Client: The target is a VRR-NUC domain containing protein: MRAARVDQNHEQVVTALRAAGATVQSLAGVGKGVPDLLVGYQGQTLLLEVKDGHKPPSKRALNEDQLRWHGNWNGGALAVVDSPDGALRILGVLK

The starting minibinder is: SEEEEDEMADKLIKFMGALQNLDKMSEKKFNETYKELEKFIEEVKKRADTERVRIIAAAAKLLKKGMKIKMKRIKEKRKKEKKNQ

Predicted structure:
């Protein structure tokens, strides 16, 4: 069952990415373990999985579908982030 | 149907991979892939009767935009490399 904090962390990550100038498309609902966000920034396209950084590691782990997707993906530019600052580091906005 | 939607999701994923490997494509292969993506977008838009398919369509349109931008930069990089030879 999704918690309201998970949805809020998602919104905070999306807001931070857009504020930095990225185009963000949620892929929620596509299924098949696809990452949460399709992100465009400065001519690059990234895929981001968003996890709640306030939860213990076991609750932030990739589920079975996500593990299969990540394991089969060989396109690059895929990351897991657990905070707005983490997402900005992936873009190279933060160090 | 759910099976048709799964096929659309699989195609989206395939195009995501193509975008990420664009620098390894010949111009001929890029043109073929881009035309396939345009066809896919039109196919998905005609069947966009669920939230899932609407998300797939929106994502595919962004991938098309991303491919165009990235290929332009790749062509510029290739042109600079030829000049330096």

Consultant: All structures and binding changes discussed here are computed predictions, not laboratory measurements.

Client: The first candidate is I13L, Q20H and R52K. On helix 1, I13 rests against target V34 and W69, while Q20 hydrogen-bonds to the target's T45 backbone and touches W73 and G75. On helix 3, R52 bonds to the target's V30 backbone. Is this an improvement?

Consultant: No, it's a predicted step backward. L13 keeps its partners and adds target K32, but H20 and K52 stay in contact without their hydrogen bonds. Losing those probably costs more than the packing gains.

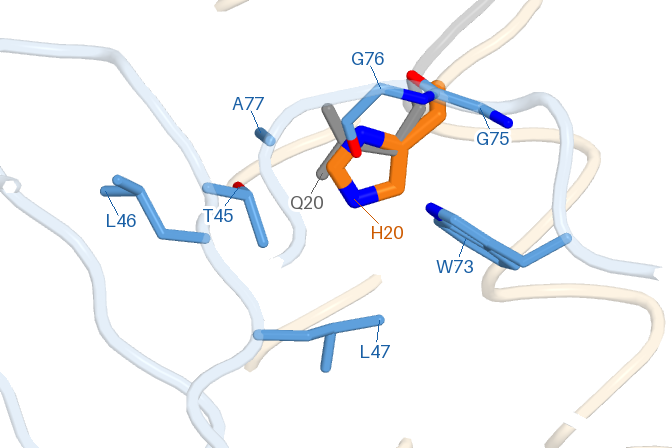
Q20H near target T45, W73 and G75, with the old side chain gray, the new one orange and target residues blue. Here and below, any dashes link polar atoms that lie close in one sampled model; the discussion ignores those that don't recur across predictions.

Client: Next are A59M, L62F and R73K, on helix 3. A59 grazes target Q25, L27 and L38, L62 lies against T23, Q25 and L38, and R73 bonds to the Q42 backbone. Would binding be unaffected?

Consultant: No, predicted binding drops sharply, with no reliable placement of the binder. Two larger side chains facing the same target strands may crowd the interface.

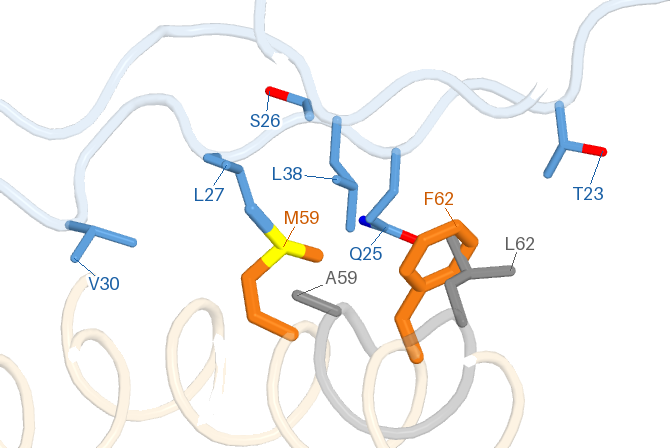
L62F and A59M beside target T23, Q25, L27 and L38.

Client: Do G17R, Q20S and R52Y make it bind better? G17 skims target W73, while Q20 and R52 bond to the target backbone at T45 and V30.

Consultant: No, predicted binding stays about the same. R17 still only skims W73, S20 bonds instead to the target's N74 and G75 backbone, and Y52 retains the V30 bond. Binder A58 gains contact, while D10 and I55 lose packing. The changes may offset one another.

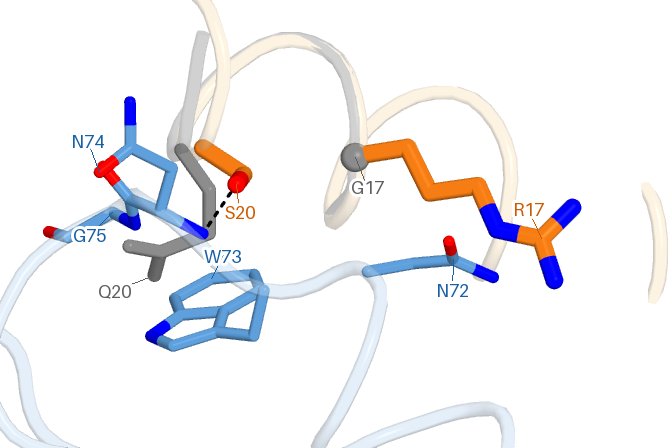
Q20S and G17R near target W73, N74 and G75, with the old binder laid onto the new pose.

Client: Do I55E, I69K and R73Q improve on the incumbent, still the starting design? I55 sits against target L27 and V30, I69 brushes G43, and R73 bonds to Q42.

Consultant: No, the model puts this candidate behind. E55 trades hydrophobic packing for a bond to the target's G29 backbone, K69 remains peripheral, and Q73 has no lasting contact. Binder L12 reaches target V30, but a carboxylate likely suits that greasy patch poorly.

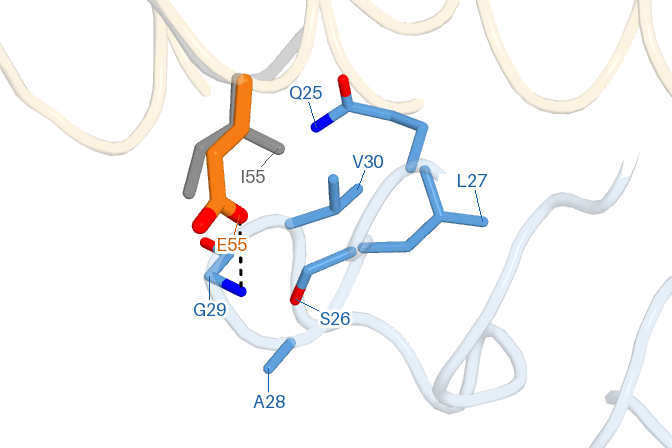
I55E beside target L27, G29 and V30.

Client: Would A9M, G17W and N21T leave binding unaffected? The old residues make only glancing contact: A9 with target V30 and K32, G17 with W73, and N21 with N74 and G75.

Consultant: No, expected binding falls steeply, and the model finds no convincing complex. Light contact need not mean spare room, so methionine or tryptophan may be too bulky here.

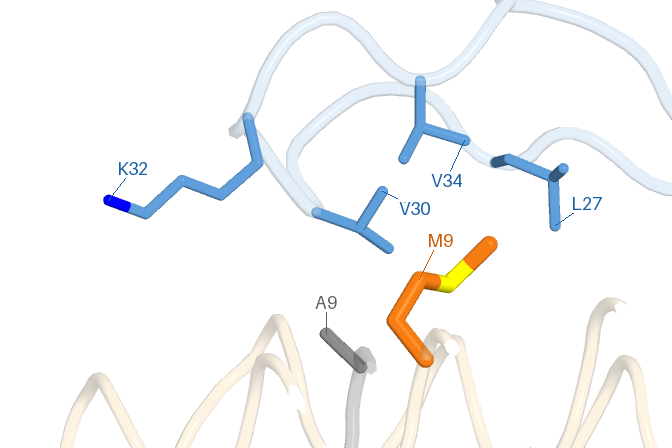
A9M near target L27, V30, K32 and V34.

Client: Do E27D, R47N and G66E strengthen binding? E27 and R47, on helix 2, have no steady target partners, and G66, on helix 3, just reaches target T45.

Consultant: Yes, predicted binding goes up, and this becomes the incumbent. E66 spreads across target G40, Y41, G43 and T45 and hydrogen-bonds to the G43 backbone. Binder K65 gains a bond to target T23, and A58 meets Q25. D27 and N47 stay out of contact, so E66 filling a gap is the likeliest explanation, though it isn't tested alone.

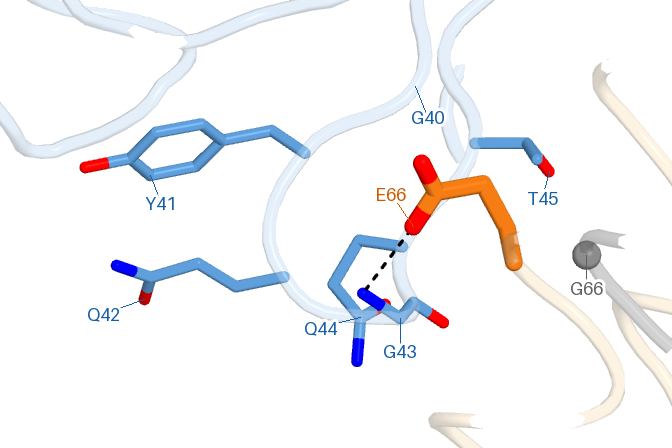
G66E beside target G40, Y41, G43 and T45.

Client: Are A9E, I55L and K65F an improvement? A9 grazes target V30 and K32, I55 contacts L27 and V30, and K65 bonds to T23.

Consultant: No, they're a large predicted step backward, leaving no trustworthy pose. Phenylalanine cannot make lysine's hydrogen bond, and the other mutations may disturb the fit around target V30.

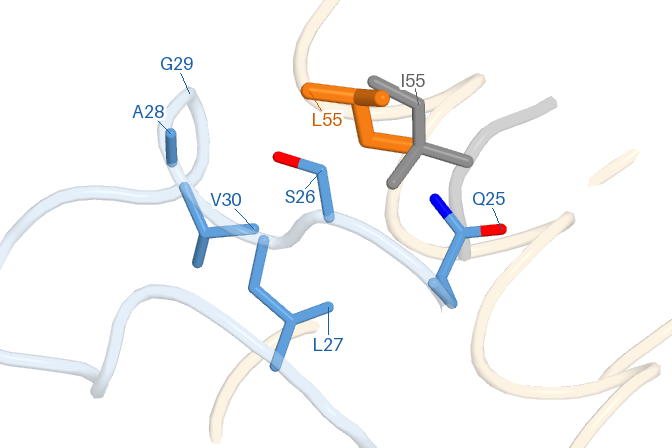
I55L near target L27 and V30.

Client: Would A59V, K70H and R73I leave binding unchanged? A59 lightly touches target Q25, L27 and L38, K70 leans on G43, and R73 touches and bonds to Q42.

Consultant: No, modelled binding drops a long way. V59 presses on target Q25 and L27, H70 bonds to the G43 backbone, and I73 touches Q42 without bonding. Binder I55 loses target V30 and A58 loses Q25, suggesting that valine nudges helix 3 out of place. The lost Q42 bond may also contribute.

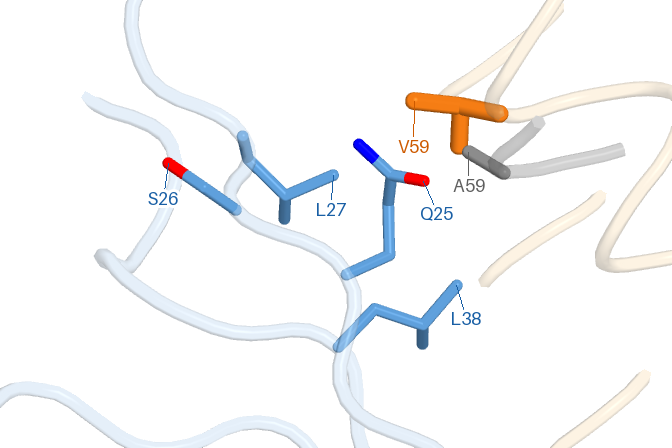
A59V beside target Q25, L27 and L38.

Client: Do A58I, L63F and R73I make it bind better? A58 sits against target Q25, L63 against L38, and R73 bonds to Q42.

Consultant: No, it's predicted to bind much worse, with no dependable arrangement. Extra bulk against the target's strands and the missing hydrogen bond are both plausible causes.

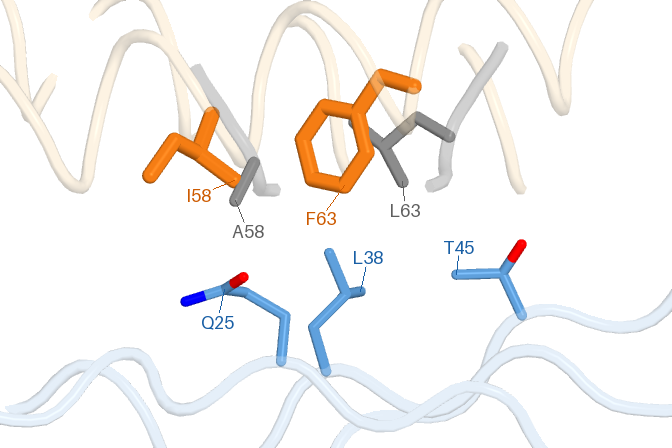
L63F and A58I near target Q25, L38 and T45.

Client: Do R52W, A59Y and L62Q beat the incumbent? R52 bonds to target V30, A59 skims Q25, L27 and L38, and L62 contacts T23 and L38.

Consultant: No, they fall far behind in the prediction, and the binder has no credible pose. Tyrosine may not fit at 59, and glutamine at 62 puts a polar group by target L38. W52's part is unclear, since an aromatic was tolerated there earlier.

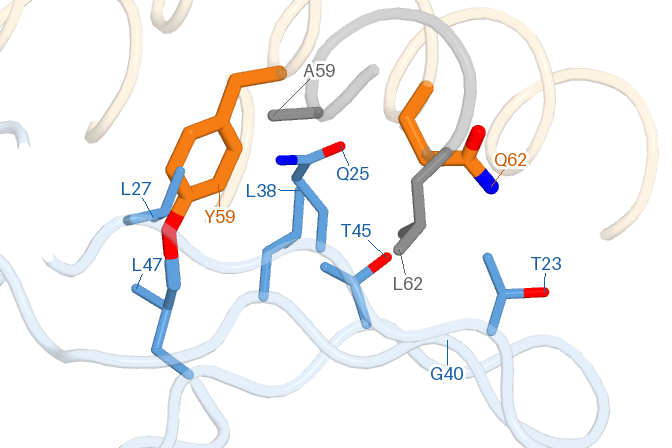
L62Q and A59Y near target T23, Q25, L27 and L38.

Client: Would L19V, I41V and R73Q leave binding unaffected? L19 now only brushes target T45, I41 on helix 2 has no steady partner, and R73 touches and bonds to Q42.

Consultant: No, predicted binding rises, making this the incumbent. V19 and V41 add no contacts, and Q73 keeps the Q42 backbone bond. Binder Q20 exchanges one bond to target T45 for bonds to W73 and the G76 backbone, while K70 leaves G43. Helix 1 may be seated better. R73Q also appeared in a losing candidate, so its value may depend on its neighbors.

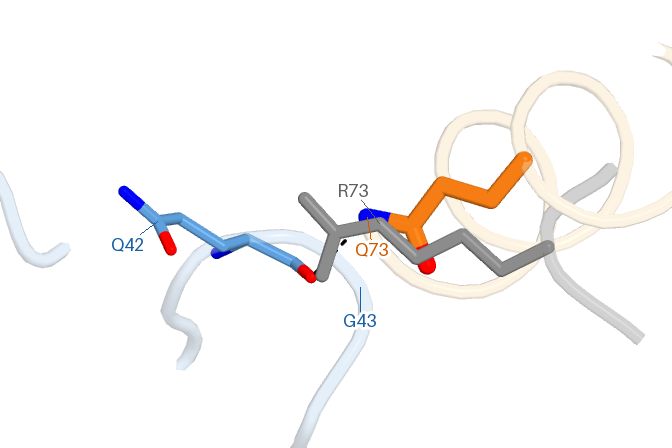
R73Q beside target Q42 and G43.

Client: Do M8L, D23E and K39E increase binding? None of these binder positions has a steady target contact.

Consultant: No, computed binding stays about the same. The new residues also stay clear of the target, which probably explains it. Elsewhere, binder K70 regains target G43, while Q20 and I69 lose some packing.

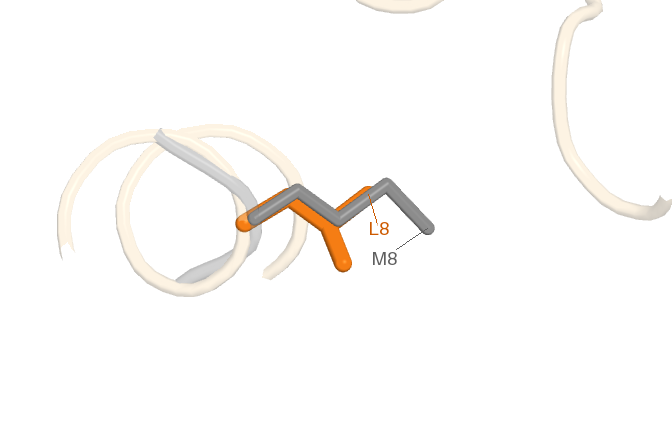
M8L, with no target residue close enough to be drawn.

Client: Are M16I, N31E and K46A an improvement? M16 nestles against target L38, L47 and W73, while N31 and K46, on helix 2, have no regular partners.

Consultant: No, they're predicted to be on par. I16 reaches the same hydrophobic cluster, which apparently accepts either shape. E31 and A46 remain off the interface, and a few contacts go, including binder K65's bond to target T23, at no clear net cost.

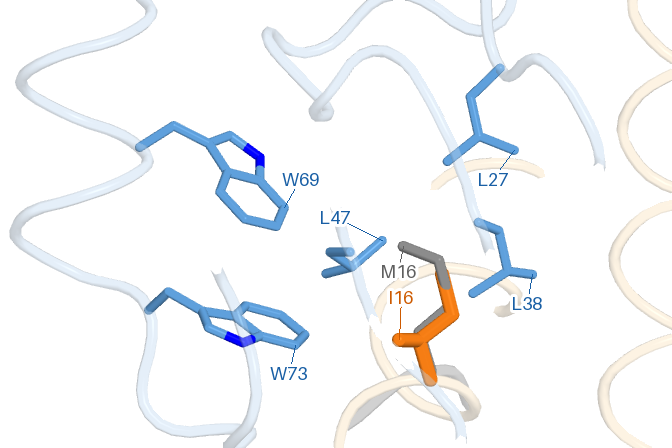
M16I beside target L38, L47 and W73.

Client: Would L62I, E66A and I69T leave binding as it is? L62 contacts target T23 and L38, E66 covers G40, Y41, G43 and T45 and bonds to G43, and I69 rests on Q42 and G43.

Consultant: No, predicted binding drops. I62 keeps its partners and adds target Q25, but A66 only grazes the loop and T69 loses Q42. Binder M16 and K65 also lose contacts. The weakened hold on the loop is the likely cause, consistent with the earlier gain alongside G66E.

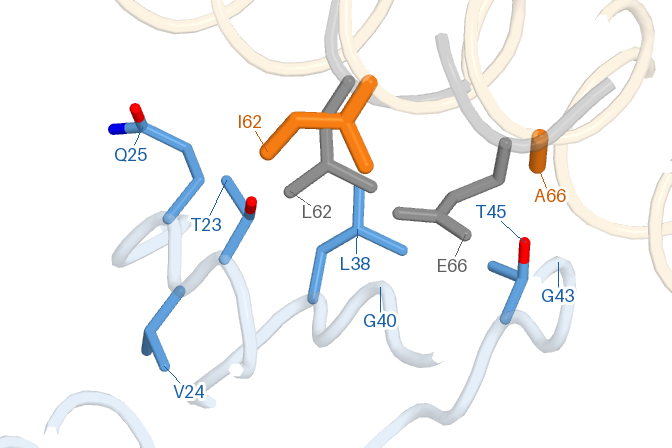
L62I and E66A near target T23, Q25, L38, G43 and T45.

Client: Do I13L, A59L and I69L make it bind better? I13 lies against target K32 and V34, A59 grazes Q25, L27 and L38, and I69 touches Q42 and G43.

Consultant: No, expected binding is much worse, without a reliable complex. I suspect A59L: methionine, valine, tyrosine and leucine there each accompany a large decline, though never as the sole mutation.

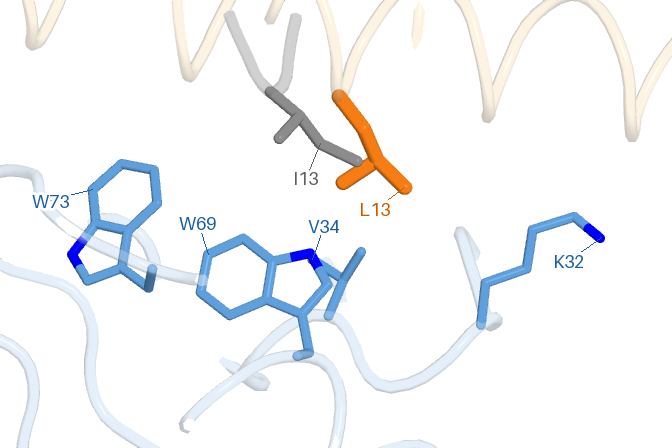
I13L near target K32, V34, W69 and W73.

Client: Do M16I, V44A and K45E improve on the incumbent? M16 contacts target L38, L47 and W73, and V44 and K45, on helix 2, have no steady partners.

Consultant: No, the prediction is level. I16 again keeps methionine's partners, A44 and E45 make no lasting contact, and binder K70 regains target G43. Hydrophobic character seems to matter more than exact shape at 16.

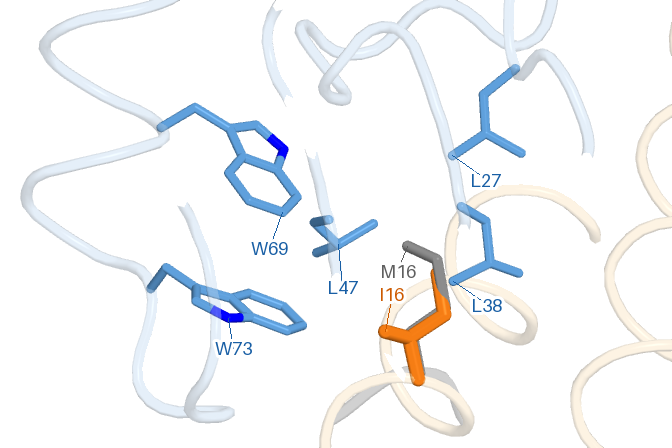
M16I near target L27, L38, L47 and W73.

Client: Which design is best overall?

Consultant: The one carrying E27D, R47N, G66E, L19V, I41V and R73Q. Its modelled interface is confident, and its predicted binding is far better than the starting design's.

Its sequence is: SEEEEDEMADKLIKFMGAVQNLDKMSDKKFNETYKELEKFVEEVKKNADTERVRIIAAAAKLLKKEMKIKMKQIKEKRKKEKKNQ

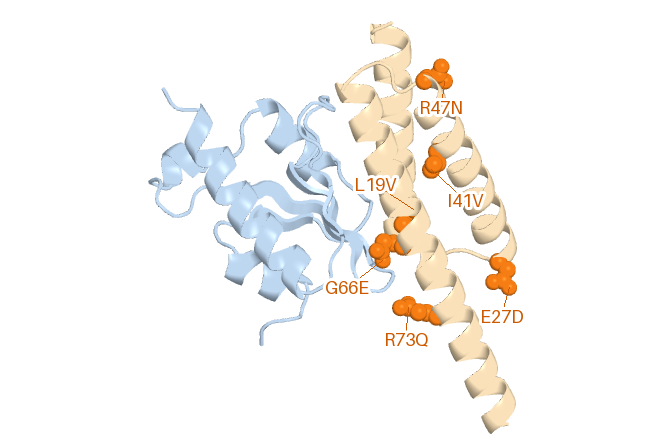
The final complex, with the target pale blue, the binder pale orange and side chains that differ from the start as orange spheres.

Client: What does this target want from a binder?

Consultant: The predictions favor a close-fitting hydrophobic center on helices 1 and 3. That means methionine or isoleucine at 16 against target L38, L47 and W73, I13 against V34, I55 and I56 by V30, and L62 and L63 over L38.

Around it, they favor polar side chains, many reaching exposed target backbone. Binder Q20 bonds to target T45, G76 and A77, N21 to G75, R52 to V30, E66 to G43 and Q73 to Q42. Binder D10 forms a salt bridge with target K32, and K65 bonds to the T23 side chain. Helix 2 appears fairly tolerant of mutation.

They argue against enlarging A59, adding bulk at 9, 58 or 63, putting a charge at 55, or shortening E66. Because the mutations come in groups, these are patterns across candidates rather than isolated effects.